# Minibinder variants against a Stage 0 sporulation protein A homolog

The target was a bacterial Stage 0 sporulation protein A homolog.

Target sequence: MRIIIMDDEQSLRYTLSEIFSFAGWEPIAYPNGREGIEGFLNHGADIILVDYHMPEIDGLETVRLIREHDQEIPILVLTVDERQEIADRFLDAGATDFALKPAKAPDLIARVQLHMRLLYMTKAVQANTKVQNEVFVTKGISKSTLSYIERYLTDCPEPSTVEEISKELSLAVPTVYRYLTYLVNNGKVQSIPSYQKIGRPKNRYCWI

Starting binder: MTLRELVREHMLRKGYSDEDIRDALEAMERNPGVSRTIAKRLKGTSNPELRAMLLDAFIDFLLQMSRERKAEERERRSQ

Co-folded model of the target and the binder:
């Protein structure tokens, strides 16, 4: 999971990068909104942290510019200012949430985890209801759910177990197994047995 | 129904204690960004399973924030 940090203070960029690296995420820090937006547009991200106060393009303008390109990516604003009016302006501009400086690692991690969980839940259901289930590919394989699993596997650099995919995508284990079996049979996914002990292989799956 | 009423009703159906419900509602007041996001997503769907999942995720977060705040307060007061 890639998280972009935009803050003009080098010591805070370092501290935030350490927090997110410890959580097992990929932090990429930029010293201002211009470079941060350019990095986002060129390379993508899963979540963005934006400082309220930055030179040239401040945090509010940065949020607005991101929203011109992506209406769904979670954006957390970091602020020293507890005033509700400031929070309301950022939320109205399209920010997802805000957190106070100095940042507390458990608070930041919990907020990132929640907003990613919410995004995946909503996208999974929107794909099912919005796509109309226009075409069942075959055998109880819906096109929308298939696309959702395909995207996860193409974006994941390591082979994943059924349980990992189930938890990450909020799909039942039997459902994930059915789709993975379909994708293996269709030549798009490779099943990799993982024999560590006598008896029970634990298969991992990766995109070909 | 308001988000506060939805959270309270959902927690009552799930068997949460009165203390947990009070703690979650207090944490909700301190987290207006998350609350706004949840309310928006609930408005975007009538699917009862998704709505329950959204409320479960929100309540999990609220109780986690409540526990962390209480732990910090105890640590500051320890002698």
């Amino acid at each position: 999971m890639r998280i972009i940090i935009m803050d003009d203070e080098q010591s805070l960029r370092y501290t935030l990068s350490e927090i997110f690296s410890f959580a097992g995420w990929e932090p990429i820090a930029y010293p201002n909104g211009r470079e941060g937006i350019e990095g986002f547009l060129n390379h993508g991200a899963d979540i963005i942290l934006v400082d309220y106060h930055m030179p040239e393009i401040d945090g509010l303008e940065t949020v607005r510019l991101i929203r011109e390109h992506d209406q769904e990516i979670p954006i957390l604003v970091l602020t020293v200012d507890e005033r509700q009016e400031i929070a309301d302006r950022f939320l109205d501009a399209g920010a997802t949430d805000f957190a106070l400086k100095p940042a507390k690692a458990p608070d930041l991690i919990a907020r990132v985890q929640l907003h990613m969980r919410l995004l995946y839940m909503t996208k999974a259901v929107q794909a099912n209801t919005k796509v109309q289930n226009e075409v069942f590919v075959t055998k109880g394989i819906s096109k929308s759910t298939l696309s959702y699993i395909e995207r996860y596997l193409t974006d994941c650099p390591e082979p994943s177990t059924v349980e990992e995919i189930s938890k990450e995508l909020s799909l039942a284990v039997p459902t994930v197994y059915r789709y993975l079996t379909y994708l293996v049979n269709n030549g798009k996914v490779q099943s990799i047995p993982s024999y560590q002990k006598i008896g029970r292989p634990k298969n991992r799956y990766c995109w070909i | 129904m308001t988000l506060r009423e939805l959270v309270r009703e959902h927690m009552l159906r799930k068997g949460y204690s009165d203390e947990d419900i009070r703690d979650a509602l207090e944490a909700m007041e301190r987290n207006p960004g998350v609350s706004r996001t949840i309310a928006k997503r609930l408005k975007g769907t009538s699917n009862p399973e998704l709505r329950a999942m959204l409320l479960d995720a929100f309540i999990d977060f609220l109780l986690q924030m409540s526990r962390e705040r209480k732990a910090e307060e105890r640590e500051r007061r320890s002698q």

All structures and binding effects described here were computed, and none was measured.

## N31W

Binder N31, in a loop, hydrogen-bonded to target R111. Predicted affinity with N31W was compromised. The tryptophan lay against target D107 and R111, but the binder shifted and its R41 lost a hydrogen bond to target T122. The ring probably needed more room than the site offered.

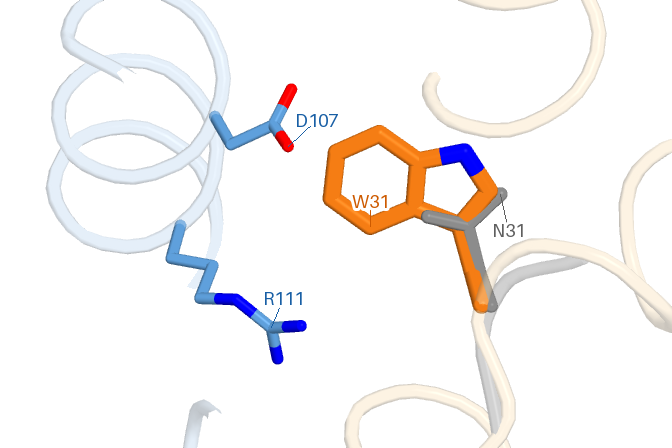
N31W beside target D107 and R111, with the old side chain gray, the new one orange and target residues blue. These views use one predicted model apiece and draw its polar contacts as dashes; the discussion ignores those that don't recur across predictions.

## R41Y and E68Q

On binder helix 3, R41 touched target L118 and hydrogen-bonded to T122; on helix 4, E68 rested on target P106. The R41Y/E68Q variant was predicted to be a far better binder than the parent sequence, and both mutations were carried forward. Y41 covered target L118 and T122, while Q68 stayed on P106. The ring may have suited that largely nonpolar surface, or removing a charge near target D107 may have helped; neither mutation was tested alone.

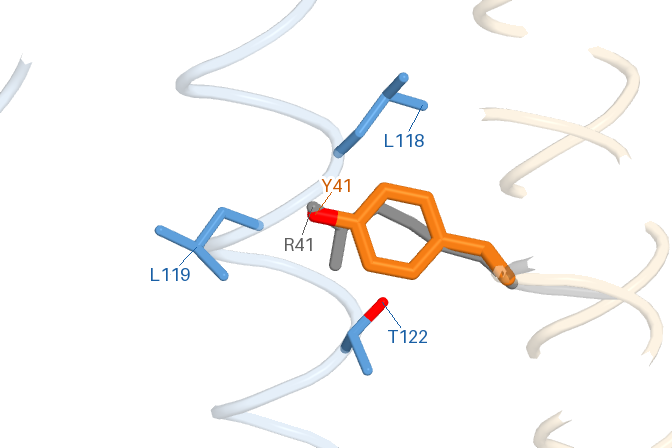
R41Y with target L118, L119 and T122.

## T37R and M53I

Binder T37, on helix 3, hydrogen-bonded to the backbone of target T96 and touched H115, while M53 on helix 4 met target M121. By the model's reckoning, T37R/M53I bound much more weakly than the parent sequence. I53 still reached M121, but R37 lost the hydrogen bond and brought its positive charge near target R67. That made the arginine the likelier cause, though it was not isolated.

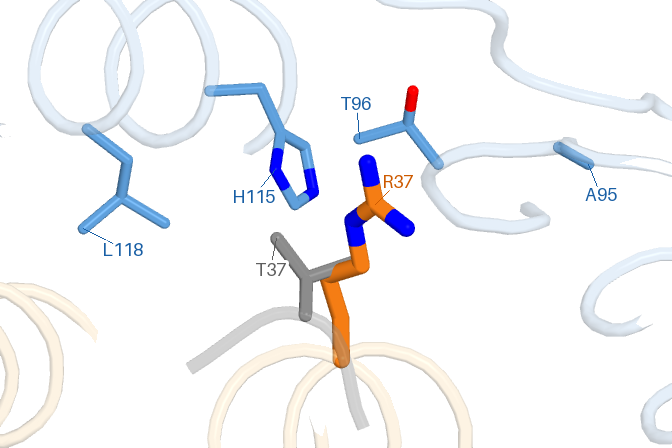
T37R with target A95, T96, H115 and L118.

## A57Y and F61W

On binder helix 4, A57 touched target R117, and F61 sat among target A110, R111 and L114. In the A57Y/F61W variant, the computed association was weaker than in the parent sequence. Y57 spread onto target L114 and M121, and W61 hydrogen-bonded to the A110 backbone. However, binder D60 lost its salt bridge to target R117, perhaps displaced by the added bulk.

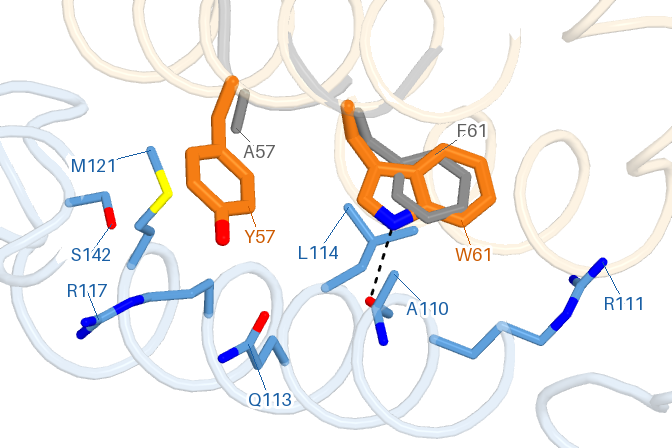
A57Y and F61W with target residues including A110, L114, R117 and M121.

## F61Y

This design added only a hydroxyl to binder F61, the ring against target A110, R111 and L114. Modelled affinity with F61Y was severely compromised. The tyrosine gained a hydrogen bond to R111, but the binder moved and its R36 lost a salt bridge to target D92. Accommodating a polar group here apparently disturbed the wider interface.

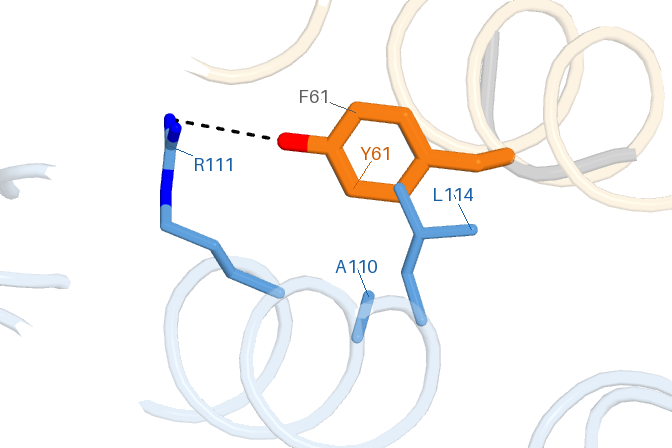
F61Y with target A110, R111 and L114.

## T37Y

Binder T37, hydrogen-bonded to the target T96 backbone, became tyrosine. The T37Y variant was predicted to be a far worse binder than the parent sequence. The ring still touched target T96 and H115, but the hydrogen bond disappeared, as it had with arginine. Threonine's short reach probably placed its hydroxyl where the backbone could use it.

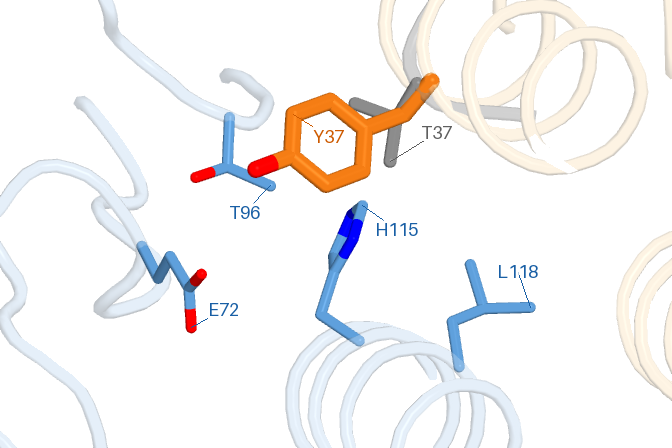
T37Y with target E72, T96, H115 and L118.

## L50Q and F58M

On binder helix 4, L50 contacted target M121, T122 and V125, while F58 only grazed target L114. As the model judged it, L50Q/F58M bound about as well as the parent sequence, which was retained. Q50 kept target V125 and reached F136; M58 made no consistent contact. The new packing may have offset what was lost.

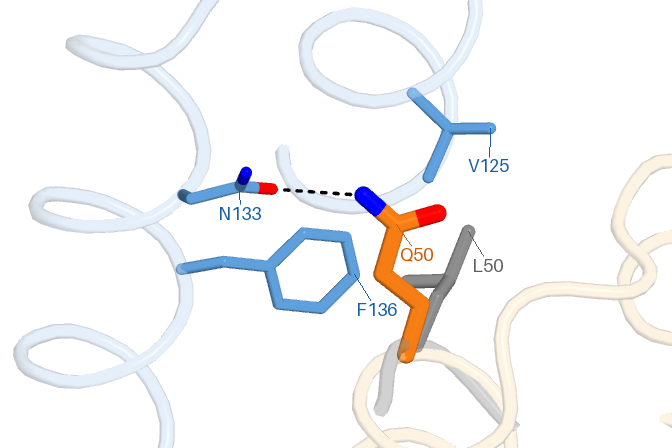
L50Q with target V125, N133 and F136.

## N31D

Binder N31, the hydrogen-bond partner of target R111, became the similarly sized aspartate. In the N31D variant, predicted binding was far weaker than in the parent sequence. D31 formed a salt bridge with R111, so the contacts did not explain the drop. The cost of stripping water from a charged group was one possibility.

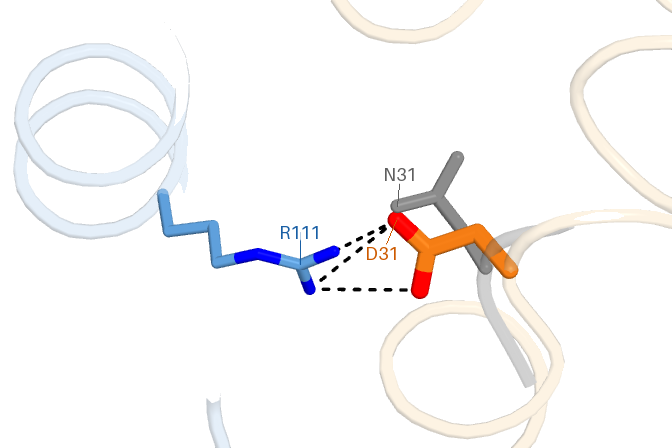
N31D with target R111.

## Y41I

Binder Y41 lay across target L118 and T122. Predicted affinity with Y41I was essentially unaltered, and tyrosine stayed. Isoleucine kept only L118, while binder V34 gained contact with target D97 and binder R36 paired with target D88. Those gains may have compensated for the missing ring.

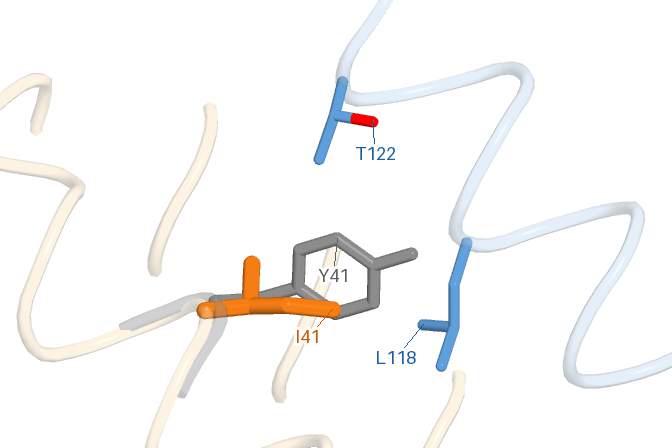
Y41I with target L118 and T122.

## L6Q and A57V

Binder L6, on helix 1, had no stable contact with the target, while A57 touched target R117. The L6Q/A57V variant was computed to be a worse binder than the parent sequence. V57 added target M121, but binder D60 switched from target R117 to R178. This second loss of the R117 bridge suggested crowding at position 57, although Q6 could have affected the binder's own fold.

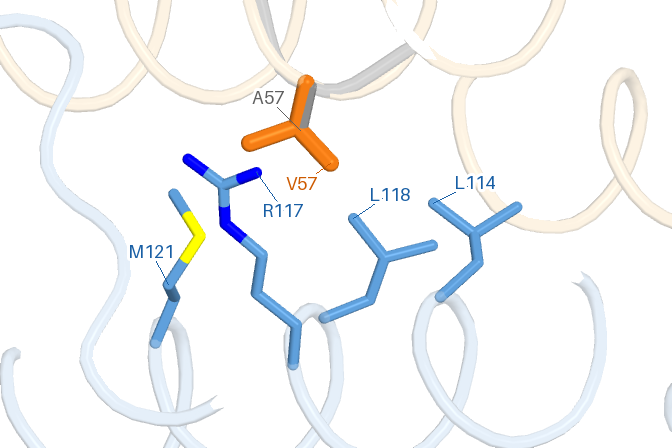
A57V with target L114, R117, L118 and M121.

## Q64E

Binder Q64, on helix 4, just brushed target A110. By the model's reckoning, Q64E bound more strongly than the parent sequence, and it was carried forward. E64 itself remained peripheral, but binder Q68 gained hydrogen bonds to the backbone of target P106 and D107, and binder R36 a salt bridge to target D88. The benefit therefore seemed indirect.

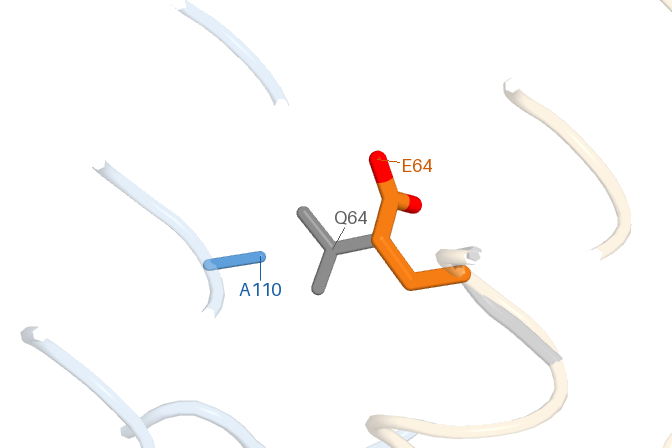
Q64E with target A110.

## R36E and E64A

Binder R36, on helix 3, bridged target D88 and D92 and leaned on L91, while E64 skimmed target A110. In the R36E/E64A variant, the modelled association was far weaker than in the parent sequence. E36 kept L91 but lost both salt bridges, and A64 made no lasting contact. Placing an acid beside two aspartates was the likelier problem, though E64A may have contributed.

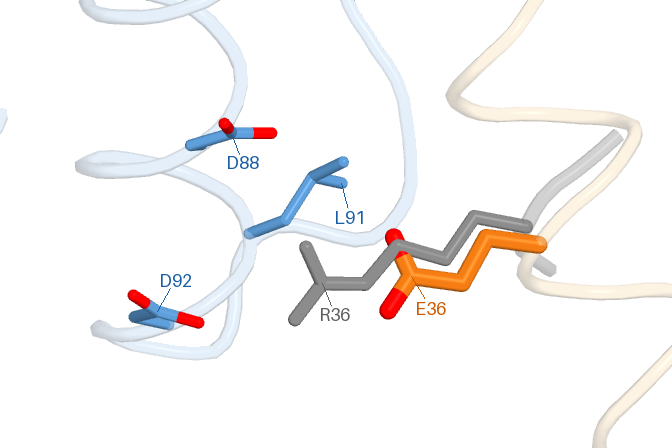
R36E with target D88, L91 and D92.

## Y41F

This mutation removed the hydroxyl from binder Y41, which rested on target L118 and T122. Predicted affinity with Y41F was compromised. Phenylalanine kept both contacts, leaving the loss unexplained. Since isoleucine had been tolerated, a simple need for the hydroxyl did not fit either.

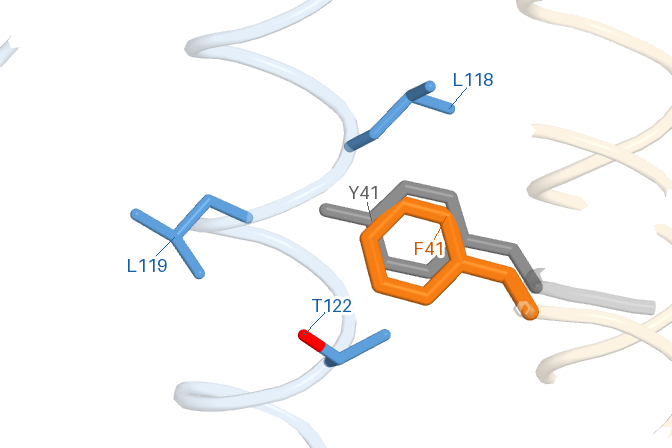
Y41F with target L118, L119 and T122.

## V34Y

Binder V34, on helix 3, touched target L114 and made a backbone hydrogen bond to target D97. The V34Y variant was predicted to be a far worse binder than the parent sequence. The complex could not be modelled reliably, so no new contacts could be assigned. Tyrosine was probably too large for so close an approach.

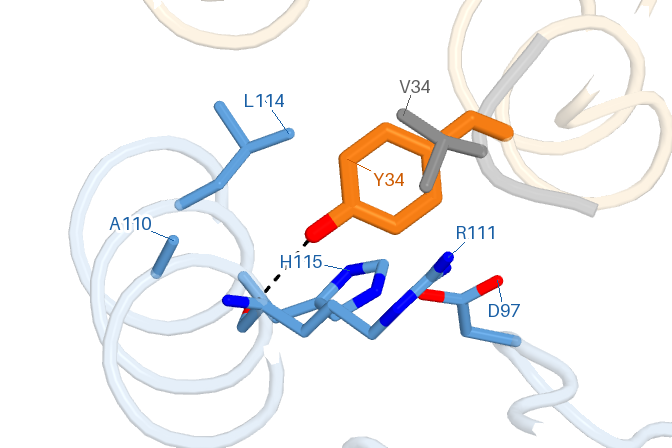
V34Y with target D97, A110, R111, L114 and H115.

## V34A

The same binder valine, against target L114, became alanine. In the model's estimate, V34A bound more strongly than the parent sequence, and it was kept. A34 gave up L114 but held the backbone bond to target D97. The binder shifted, bringing its T37, Y41 and M53 against target T96, L119 and V131, respectively. A smaller side chain plausibly let helix 3 settle closer.

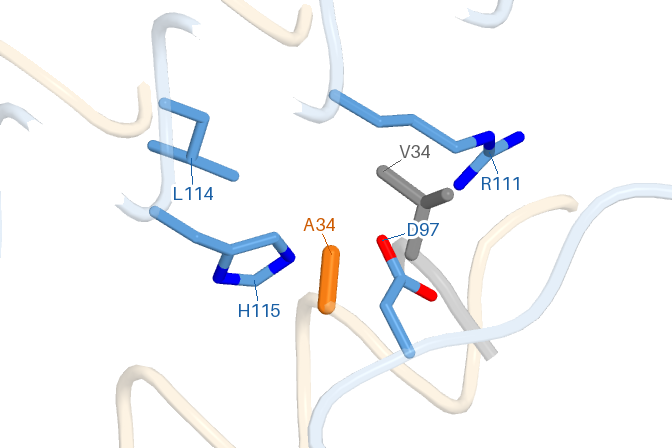
V34A with target D97, R111, L114 and H115.

## D60E

Binder D60, on helix 4, formed a salt bridge with target R117 and hydrogen-bonded to target S142. In the D60E variant, computed binding was about as strong as in the parent sequence, so aspartate stayed. Glutamate lost S142 but kept R117, suggesting that the charge pair mattered more.

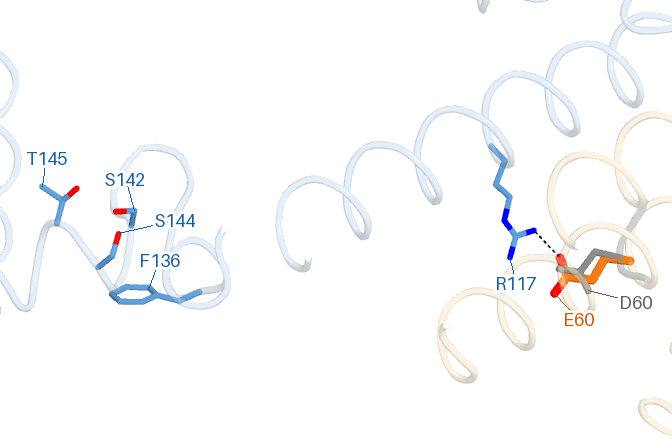
D60E with target R117, F136, S142, S144 and T145.

## L50H

Binder L50 lay against target M121, T122 and V125. Predicted affinity with L50H was about unaltered, and leucine was retained. Histidine left M121, kept the other two and hydrogen-bonded to T122, apparently an even trade at a position tolerant of polar residues.

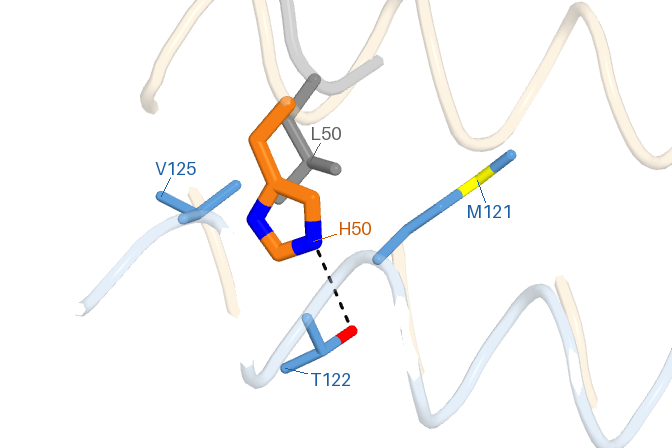
L50H with target M121, T122 and V125.

## The final design and what the predictions favored

The best design carried V34A, R41Y, Q64E and E68Q. It was predicted to bind far better than the start, with a confidently modelled interface.

Final binder: MTLRELVREHMLRKGYSDEDIRDALEAMERNPGASRTIAKYLKGTSNPELRAMLLDAFIDFLLEMSRQRKAEERERRSQ

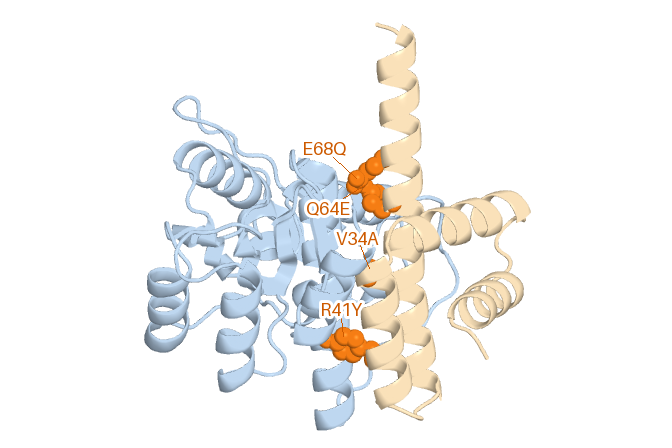
The final complex, with the target pale blue, the binder pale orange and side chains that differ from the start as orange spheres.

Binder helices 3 and 4 carried most of the interface. In and just before helix 3, the predictions favored a neutral asparagine at 31 for target R111, a small residue at 34, arginine at 36 for target D88 and D92, and threonine at 37 for the target T96 backbone. At 41, tyrosine or isoleucine suited target L118 better than phenylalanine did.

On helix 4, they favored alanine at 57, an acid at 60 for target R117, phenylalanine at 61 against target A110, R111 and L114, glutamate at 64, and glutamine at 68 for the target backbone at P106 and D107. Position 50 was permissive. The preferences at 36, 57 and 68 rested only on paired mutations.

The predictions disfavored added bulk at binder positions 31, 34, 37, 57 and 61, and negative charge at 31 or 36. Extra contacts were generally a poor trade when they came at the cost of the salt bridges to target D92 or R117.